A tryptophan, the only one in the site, sat on a helix of the bacterial DNA relaxase MbeA, with alanine and leucine nearby and a scattering of arginines around them. This was the surface facing our binder, a small protein of 87 residues.

The target sequence was: MIVKIHSRGAGSGSGPVDYLLGKDRQRSDARVLRGDAERTRELIDGCDFARAYTSGVLSFQEADIAEPEKARLMDEWEQTLMTGLDKDQYACLWVEHQDKGRLELNFVIPNIELQSGKRLQPYFDRADRPRVNAWQTLTNDRLGAIRDRIPPPAYAGQ

The binder started as: MESKKEIIKEIKEVLESLAEEAVEEYKEEYEKRMESDDDDDDDPIPIPPYSKADYYPVIDLFLNHLDENYHPALLKRFLKHLNKLKN

Structure prediction before any mutation:
């Protein structure tokens, strides 16, 4: 699994939402897992500044993974990226893609803190890359153990 | 041979150091934005936070995962990885 955070979220909210779901919301092998596409677009369009959203993808080699694992990954990613925020302080749209023969979990976050209405910056590379990389390492170790059907970690030093 | 508890303590210390560095990077960035005449007059957004305390939710997430799912050899490998990320 690879985490990618896309360069600068500029432009209207229709850009990321139409890409993920299609303008008619009928994009093949696309599924909203969490959040609301139209609310996300409206929150982005309501921003009075150029960088109105942050977006990215959890990109997998597998064609699919178990649904409880997708839920866990979405929870952990949000807790990692938005550490120190309560869930009512941000909006996060999650859209699954499988049309390329591999699983992608796409996210879009309006750059607005919902309680104050002030600008949110979910990701700043110089500050946040170390913990994002640490989370990616932990996640890949766990996914590797699942694929190899390794039992829960046991004491190795006997 | 270090105990699992000792290795997890070292990991926690590195994670806390990474949180302090993150706080400093945000603080420096927003101070630069406030001094620039070419930036928008937007106030610094407090999220991610300017306080180490705001990083404890993600630190606890990592420590709980490590304590439940890793044996000492995997913990040492992860600690080595974190030390590479510090710089």
């Amino acid at each position: 699994m690879i985490v990618k955070i896309h360069s600068r979220g500029a432009g209207s909210g229709s850009g990321p939402v139409d890409y993920l779901l299609g303008k008619d919301r009928q994009r093949s092998d696309a599924r909203v897992l969490r959040g609301d596409a139209e609310r996300t677009r409206e929150l982005i369009d309501g921003c009075d500044f150029a960088r109105a959203y942050t977006s990215g993808v959890l990109s997998f080699q597998e064609a699919d993974i178990a649904e409880p694992e997708k839920a866990r990954l979405m929870d952990e990613w949000e807790q990692t990226l938005m550490t120190g925020l309560d869930k009512d302080q941000y909006a996060c749209l999650w859209v699954e893609h499988q049309d390329k023969g591999r699983l992608e979990l796409n996210f879009v976050i309006p750059n607005i803190e919902l309680q104050s209405g002030k600008r949110l910056q979910p990701y700043f590379d110089r500050a946040d890359r170390p913990r994002v990389n640490a989370w990616q390492t932990l996640t890949n170790d766990r996914l590797g153990a699942i694929r190899d059907r390794i039992p829960p970690p046991a004491y190795a030093g006997q | 041979m270090e105990s699992k508890k000792e290795i997890i303590k070292e990991i926690k210390e590195v994670l806390e150091s990474l949180a302090e560095e993150a706080v400093e990077e945000y603080k420096e960035e927003y101070e630069k934005r406030m001094e620039s005449d070419d930036d928008d007059d937007d106030d610094p957004i407090p999220i991610p936070p300017y306080s180490k305390a705001d990083y404890y939710p993600v630190i606890d997430l990592f420590l709980n995962h490590l304590d439940e799912n890793y044996h000492p050899a995997l913990l040492k490998r992860f600690l080595k990885h974190l030390n590479k990320l510090k710089n």

All the structures were computed, and every change in binding reflects how a prediction model judged that variant's interface, with nothing measured at the bench.

In the starting model, the binder's first helix lay along target residues F124 to P130. Its second ran past the target's T80, T83 and that tryptophan, W135, and its third met T137, L138 and D141. Each variant was built from the best design so far, which we'll call the parent sequence, and compared with it.

## Variant 1: L18F

We began in the first helix with L18F, and predicted binding was unchanged. The leucine had rested against the target's P130, and the phenylalanine did the same. A proline ring offers a small nonpolar surface, which either side chain could apparently cover. The parent sequence kept its leucine.

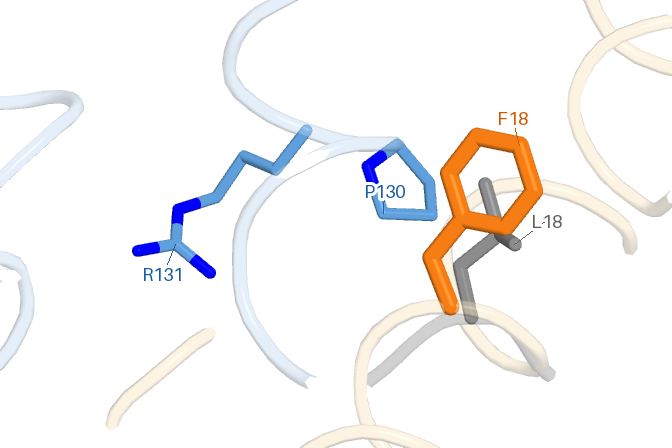
L18F beside target P130 and R131, with the old side chain in gray, the new one in orange and the target's residues in blue. Each close-up shows one of several predicted models, with close polar atoms joined by dashes; only those that persist from model to model count as bonds in the text.

## Variant 2: L74F

Next came L74F, in the third helix, and this variant was expected to be a stronger binder. The leucine had made no consistent contact with the target, whereas the phenylalanine reached L138 and D141. Elsewhere, the binder's Y70 gained a hydrogen bond to the backbone of target L138, and its H81 gained one to N133.

There were losses too, including the salt bridge from binder R77 to target D141. The longer reach of the ring probably outweighed them by bringing an idle position into the interface. L74F became part of the parent sequence.

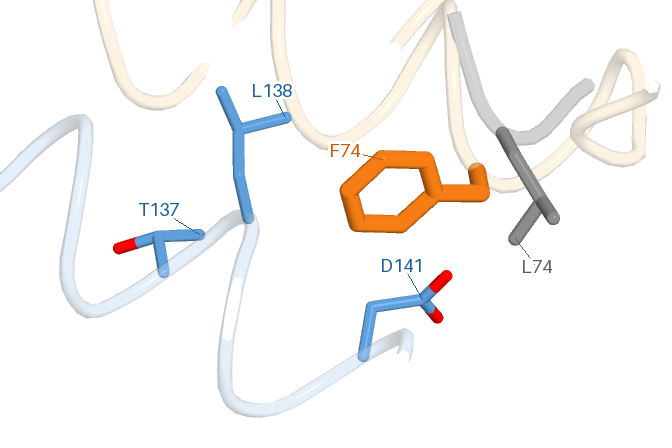
L74F with target residues T137, L138 and D141.

## Variant 3: D54Y

In the second helix, D54Y was predicted to be neutral. The aspartate had used its backbone to hydrogen-bond with the target's T83 and G84. Tyrosine kept those bonds and also leaned on G84, to no evident benefit. Since the bonds came from the main chain, the side chain may have had little to contribute. The mutation was set aside.

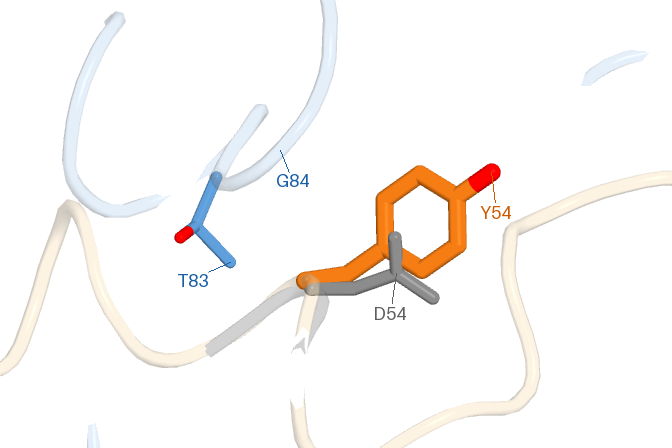
D54Y next to target T83 and G84.

## Variant 4: Y26A and I47L

With Y26A in the first helix and I47L in the loop after it, predicted binding was reduced. Y26 had lain against the target's F124, A127 and D128 and hydrogen-bonded to D128. Alanine only grazed A127. Leucine at 47, meanwhile, did what isoleucine had done, touching target E113 and K118 and pairing backbone to backbone with R119.

The missing tyrosine was therefore the likelier cause, although the mutations arrived together and contacts shifted elsewhere too. Neither was kept.

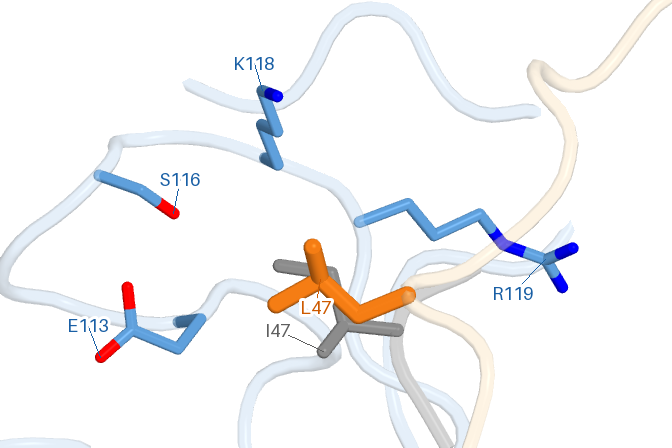
I47L among target residues E113, S116, K118 and R119.

## Variant 5: E29I and Y55V

The pairing of E29I, in the first helix, with Y55V, in the second, was predicted to be strongly deleterious. In the parent sequence, E29 had touched the target's F124, and Y55 had rested on T83 and R131. The variant could not be placed on the target with any confidence, so there were no new contacts to inspect.

Both replacements branch close to the backbone, which helices tend to dislike, and valine also gives up an aromatic ring. Either change might have been responsible, and both were dropped.

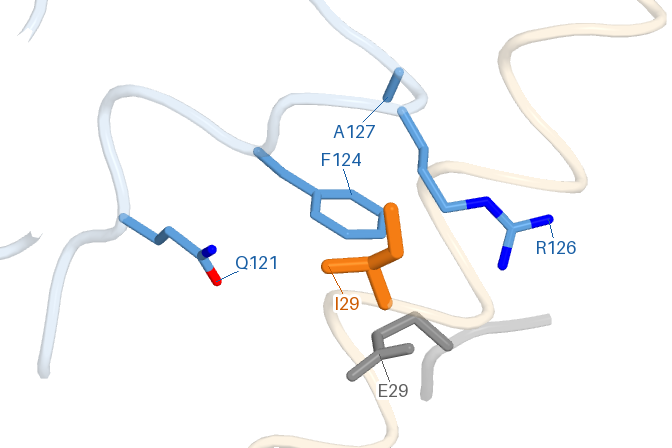
E29I, with the variant overlaid on the earlier design's pose, near target Q121, F124, R126 and A127.

## Variant 6: Y26L

Y26L, made on its own, was expected to give a much weaker binder. Again the model found no reliable placement, but this time we could assign the effect to one position. Leucine is hydrophobic, yet it has neither the flat ring that had lain against target F124 and A127 nor the hydroxyl that could bond to D128.

Nonpolar character alone, it seemed, was not enough here. The contacts did not explain why leucine fared worse than the alanine-containing variant. Y26 stayed.

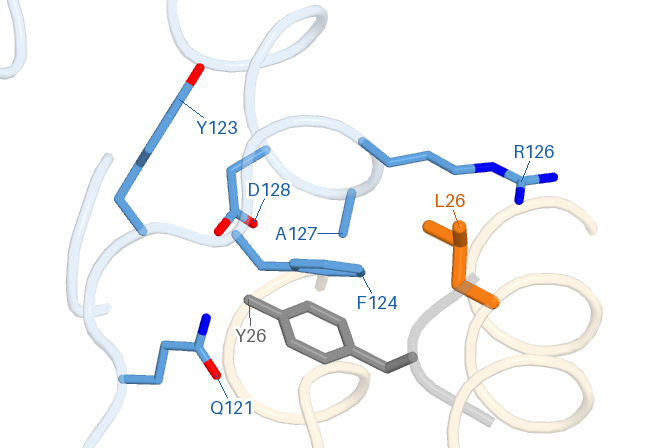
Y26L surrounded by target Q121, Y123, F124, R126, A127 and D128.

## Variant 7: V58I and F62L

Two mutations in the second helix, V58I and F62L, together reduced predicted binding. V58 had touched the target's T80, T83 and R131, with a backbone hydrogen bond to T83. Isoleucine still met both threonines but lost the bond and the arginine. F62 had spread across target R131, A134, W135 and L138, and leucine also let go of R131.

Enlarging one side chain while shrinking its neighbor may have spoiled the fit around the tryptophan, though we could not divide the blame. The parent sequence stood.

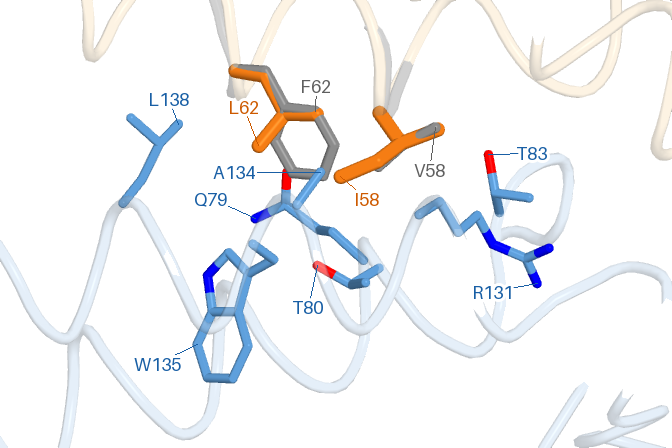
V58I and F62L facing target Q79, T80, T83, R131, A134, W135 and L138.

## Variant 8: E29M and H65M

Then came E29M in the first helix and H65M in the second, and predicted binding was improved. Methionine at 29 touched the target's F124, as glutamate had. At 65, histidine had hydrogen-bonded to target E76 and touched L138. Methionine gave up the bond, stayed against both residues and reached W135 as well. The binder also gained a salt bridge from E28 to target R126, and contacts from L61 to Q79 and from F74 to T137.

Methionine is flexible and sits well against aromatic rings, which plausibly suited both positions. Neither mutation was tested alone, so the credit went to the pair, and both entered the parent sequence.

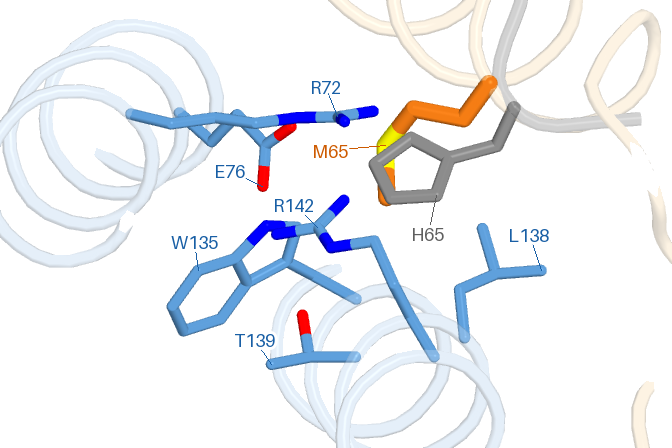
H65M with target residues R72, E76, W135, L138, T139 and R142.

## Variant 9: D37E and H81F

Combining D37E, in the long loop, with H81F, in the third helix, left predicted binding unchanged. Neither acid at 37 had a lasting contact with the target. H81 had hydrogen-bonded to target N133 and touched T137, while phenylalanine simply lay against both. The added packing may have made up for the lost bond. Neither mutation went forward.

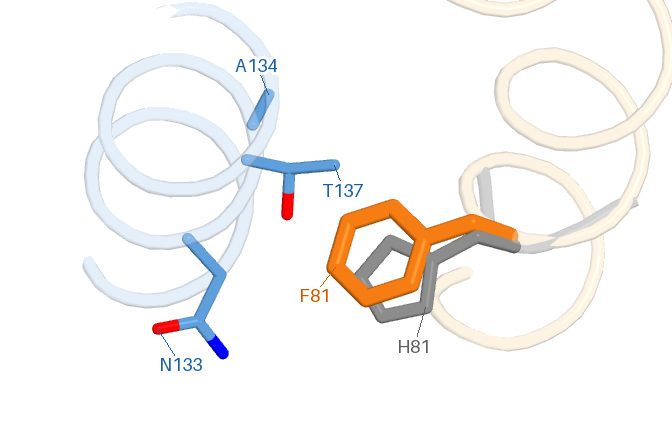
H81F alongside target N133, A134 and T137.

## Variant 10: L85M

Near the end of the third helix, L85M was predicted to be neutral. Methionine covered the target's P130 and N133 just as leucine had, suggesting that either nonpolar chain would serve. The hydrogen bond from binder H81 to N133 disappeared, again at no apparent cost. Leucine was retained.

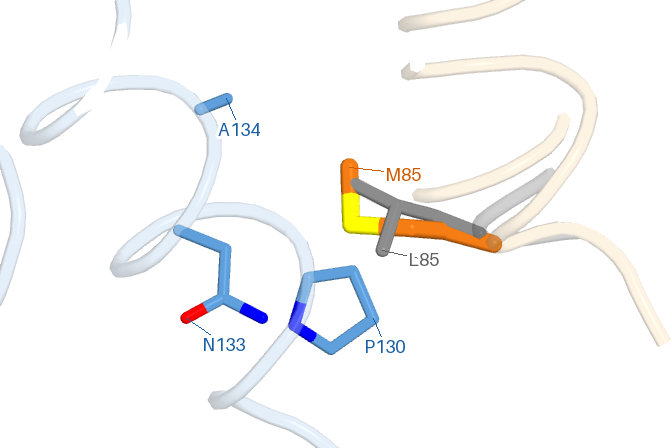
L85M close to target P130, N133 and A134.

## Variant 11: E25D

Back in the first helix, E25D made no real difference to predicted binding. Aspartate is one carbon shorter than glutamate, but it still touched the target's R126 and A127 and kept the salt bridge to R126. Arginine's long, flexible side chain could presumably accommodate either acid. The parent sequence kept E25.

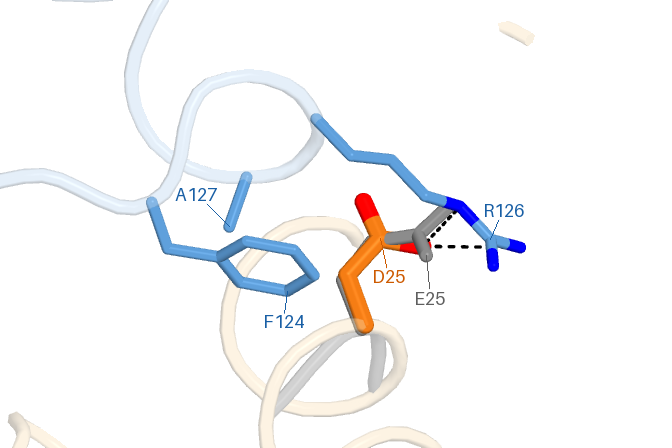
E25D with target F124, R126 and A127.

## Variant 12: D54S

With D54S, the variant was expected to bind about as well as the parent sequence. Serine removed the negative charge but preserved the backbone hydrogen bonds to target T83 and G84, so the charge seemed dispensable. The mutation was not adopted.

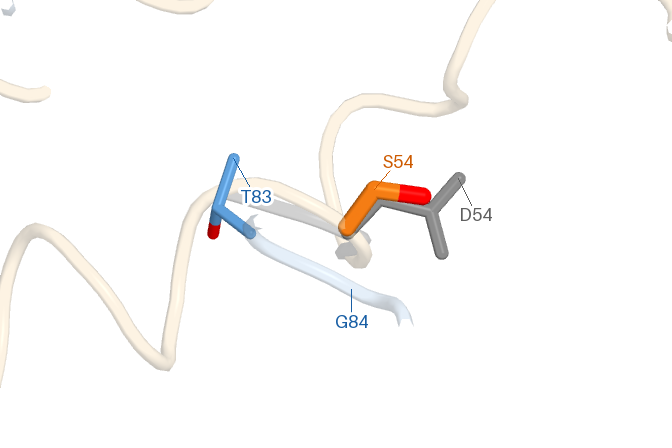
D54S beside target T83 and G84.

## Variant 13: D54M

At the same position, D54M was predicted to be neutral. The backbone bonds to the target's T83 and G84 persisted, and methionine added a contact with G84, as tyrosine had. Acidic, aromatic, small polar and nonpolar side chains had now all fared alike, pointing to the main chain as the working part of this residue. D54 remained.

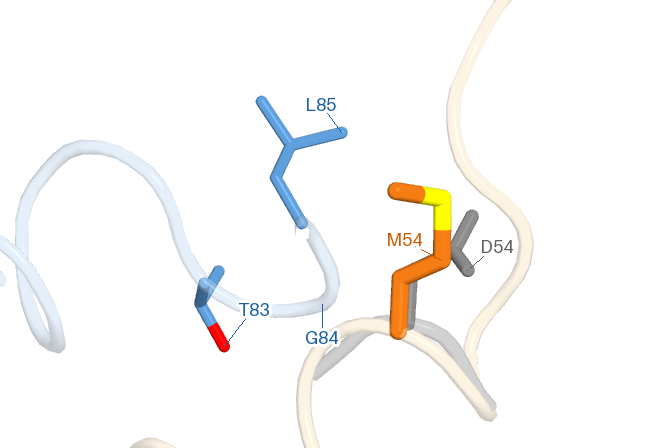
D54M near target T83, G84 and L85.

## Variant 14: Y70M and F78H

The variant carrying Y70M, in the loop before the third helix, and F78H, within that helix, was expected to be a weaker binder. Y70 had rested on the target's L138 and D141 and hydrogen-bonded to the L138 backbone. Methionine only brushed D141, P153 and Y155. Histidine at 78 kept phenylalanine's contacts with target T137 and L138 and gained a hydrogen bond to D141, but lost A134.

The binder's F74 also came away from T137 and L138. Together the mutations appeared to loosen the aromatic cluster around that target leucine, and the new bond did not compensate. Both were discarded.

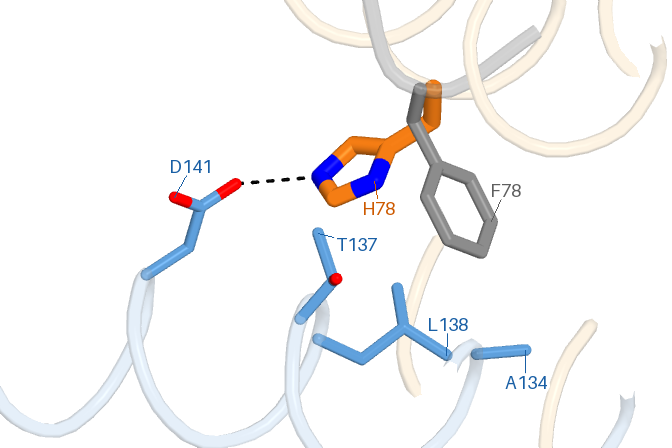
F78H opposite target A134, T137, L138 and D141.

## Variant 15: V58A and L85M

Predicted binding held steady when V58A was combined with L85M. Alanine at 58 no longer reached the target's T80, but it kept T83, R131 and the backbone hydrogen bond. Methionine at 85 again matched leucine's contacts with target P130 and N133. Since L85M had been neutral alone, the smaller residue at 58 was probably tolerated in its own right. The parent sequence was left as it was.

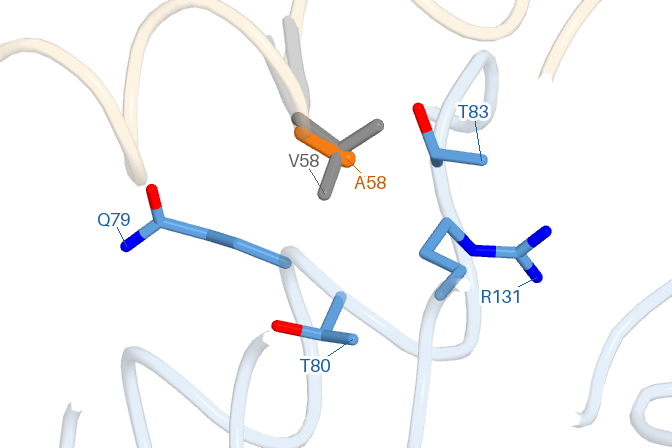
V58A with target Q79, T80, T83 and R131.

## Variant 16: E28K

Reversing a charge in the first helix, E28K was predicted to be neutral. The salt bridge to target R126 vanished, and lysine found no regular partner. An exposed salt bridge often contributes little because water competes for both charges, and the binder's E25 still paired with that arginine. E28 was kept.

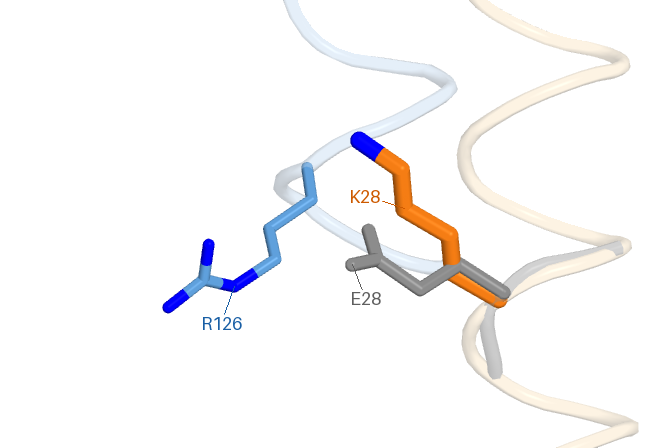
E28K and the target's R126.

## Variant 17: Y26F and V58A

For Y26F together with V58A, predicted binding was unchanged. Phenylalanine lost the tyrosine's hydrogen bond and contact with target D128 but stayed against F124 and A127. Alanine at 58 again gave up only T80. Set beside the alanine and leucine variants at 26, this suggested that the ring mattered much more than the hydroxyl. Neither mutation was carried forward.

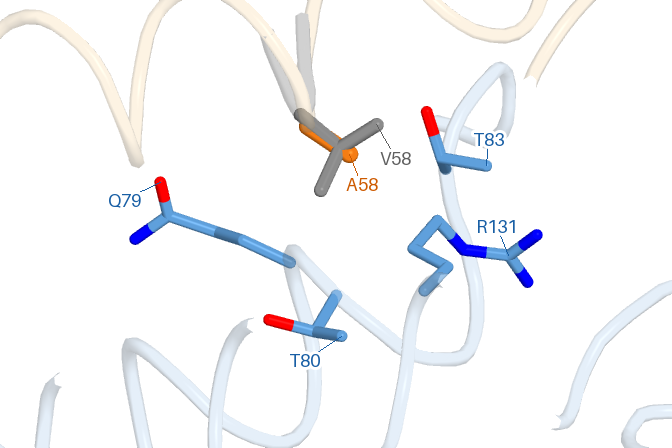
V58A shown against target Q79, T80, T83 and R131.

## What the target asked of a binder

The best design was variant 8, which carried L74F, E29M and H65M. It had a confidently modelled interface and was predicted to bind better than the starting design.

Its sequence was: MESKKEIIKEIKEVLESLAEEAVEEYKEMYEKRMESDDDDDDDPIPIPPYSKADYYPVIDLFLNMLDENYHPAFLKRFLKHLNKLKN

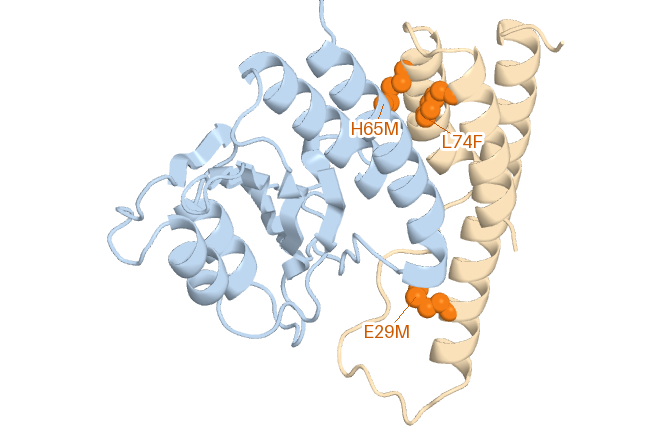
The whole final complex, with the target in pale blue, the binder in pale orange and the side chains that differ from the start as orange spheres.

So what did the predictions favor? First, they favored an aromatic ring at binder position 26, against target F124 and A127, with either tyrosine or phenylalanine serving. Second, they favored broad, mostly nonpolar cover over the target's A134, W135, T137 and L138, supplied by the binder's F62, M65, Y70, F74 and F78. Of those five, only F74 was tested alone. M65 earned its place jointly with M29, which lay against target F124.

The binder's backbone also held the target, at 47 against R119 and at 54 and 58 against T83 and G84. Position 54 accepted every side chain tried, and 58 accepted valine or alanine. Positions 18, 81 and 85 tolerated other bulky nonpolar residues. Near target R126, either acid worked at 25, and the salt bridge from 28 was optional.

The predictions argued most clearly against putting a nonaromatic residue at 26. They also disfavored every paired change that removed the ring at 55, 62 or 70, although the accompanying mutations, at 29, 58 and 78 respectively, may have shared the blame. On this surface, the models favored keeping aromatic and flexible nonpolar side chains well seated over preserving any one side-chain hydrogen bond or salt bridge.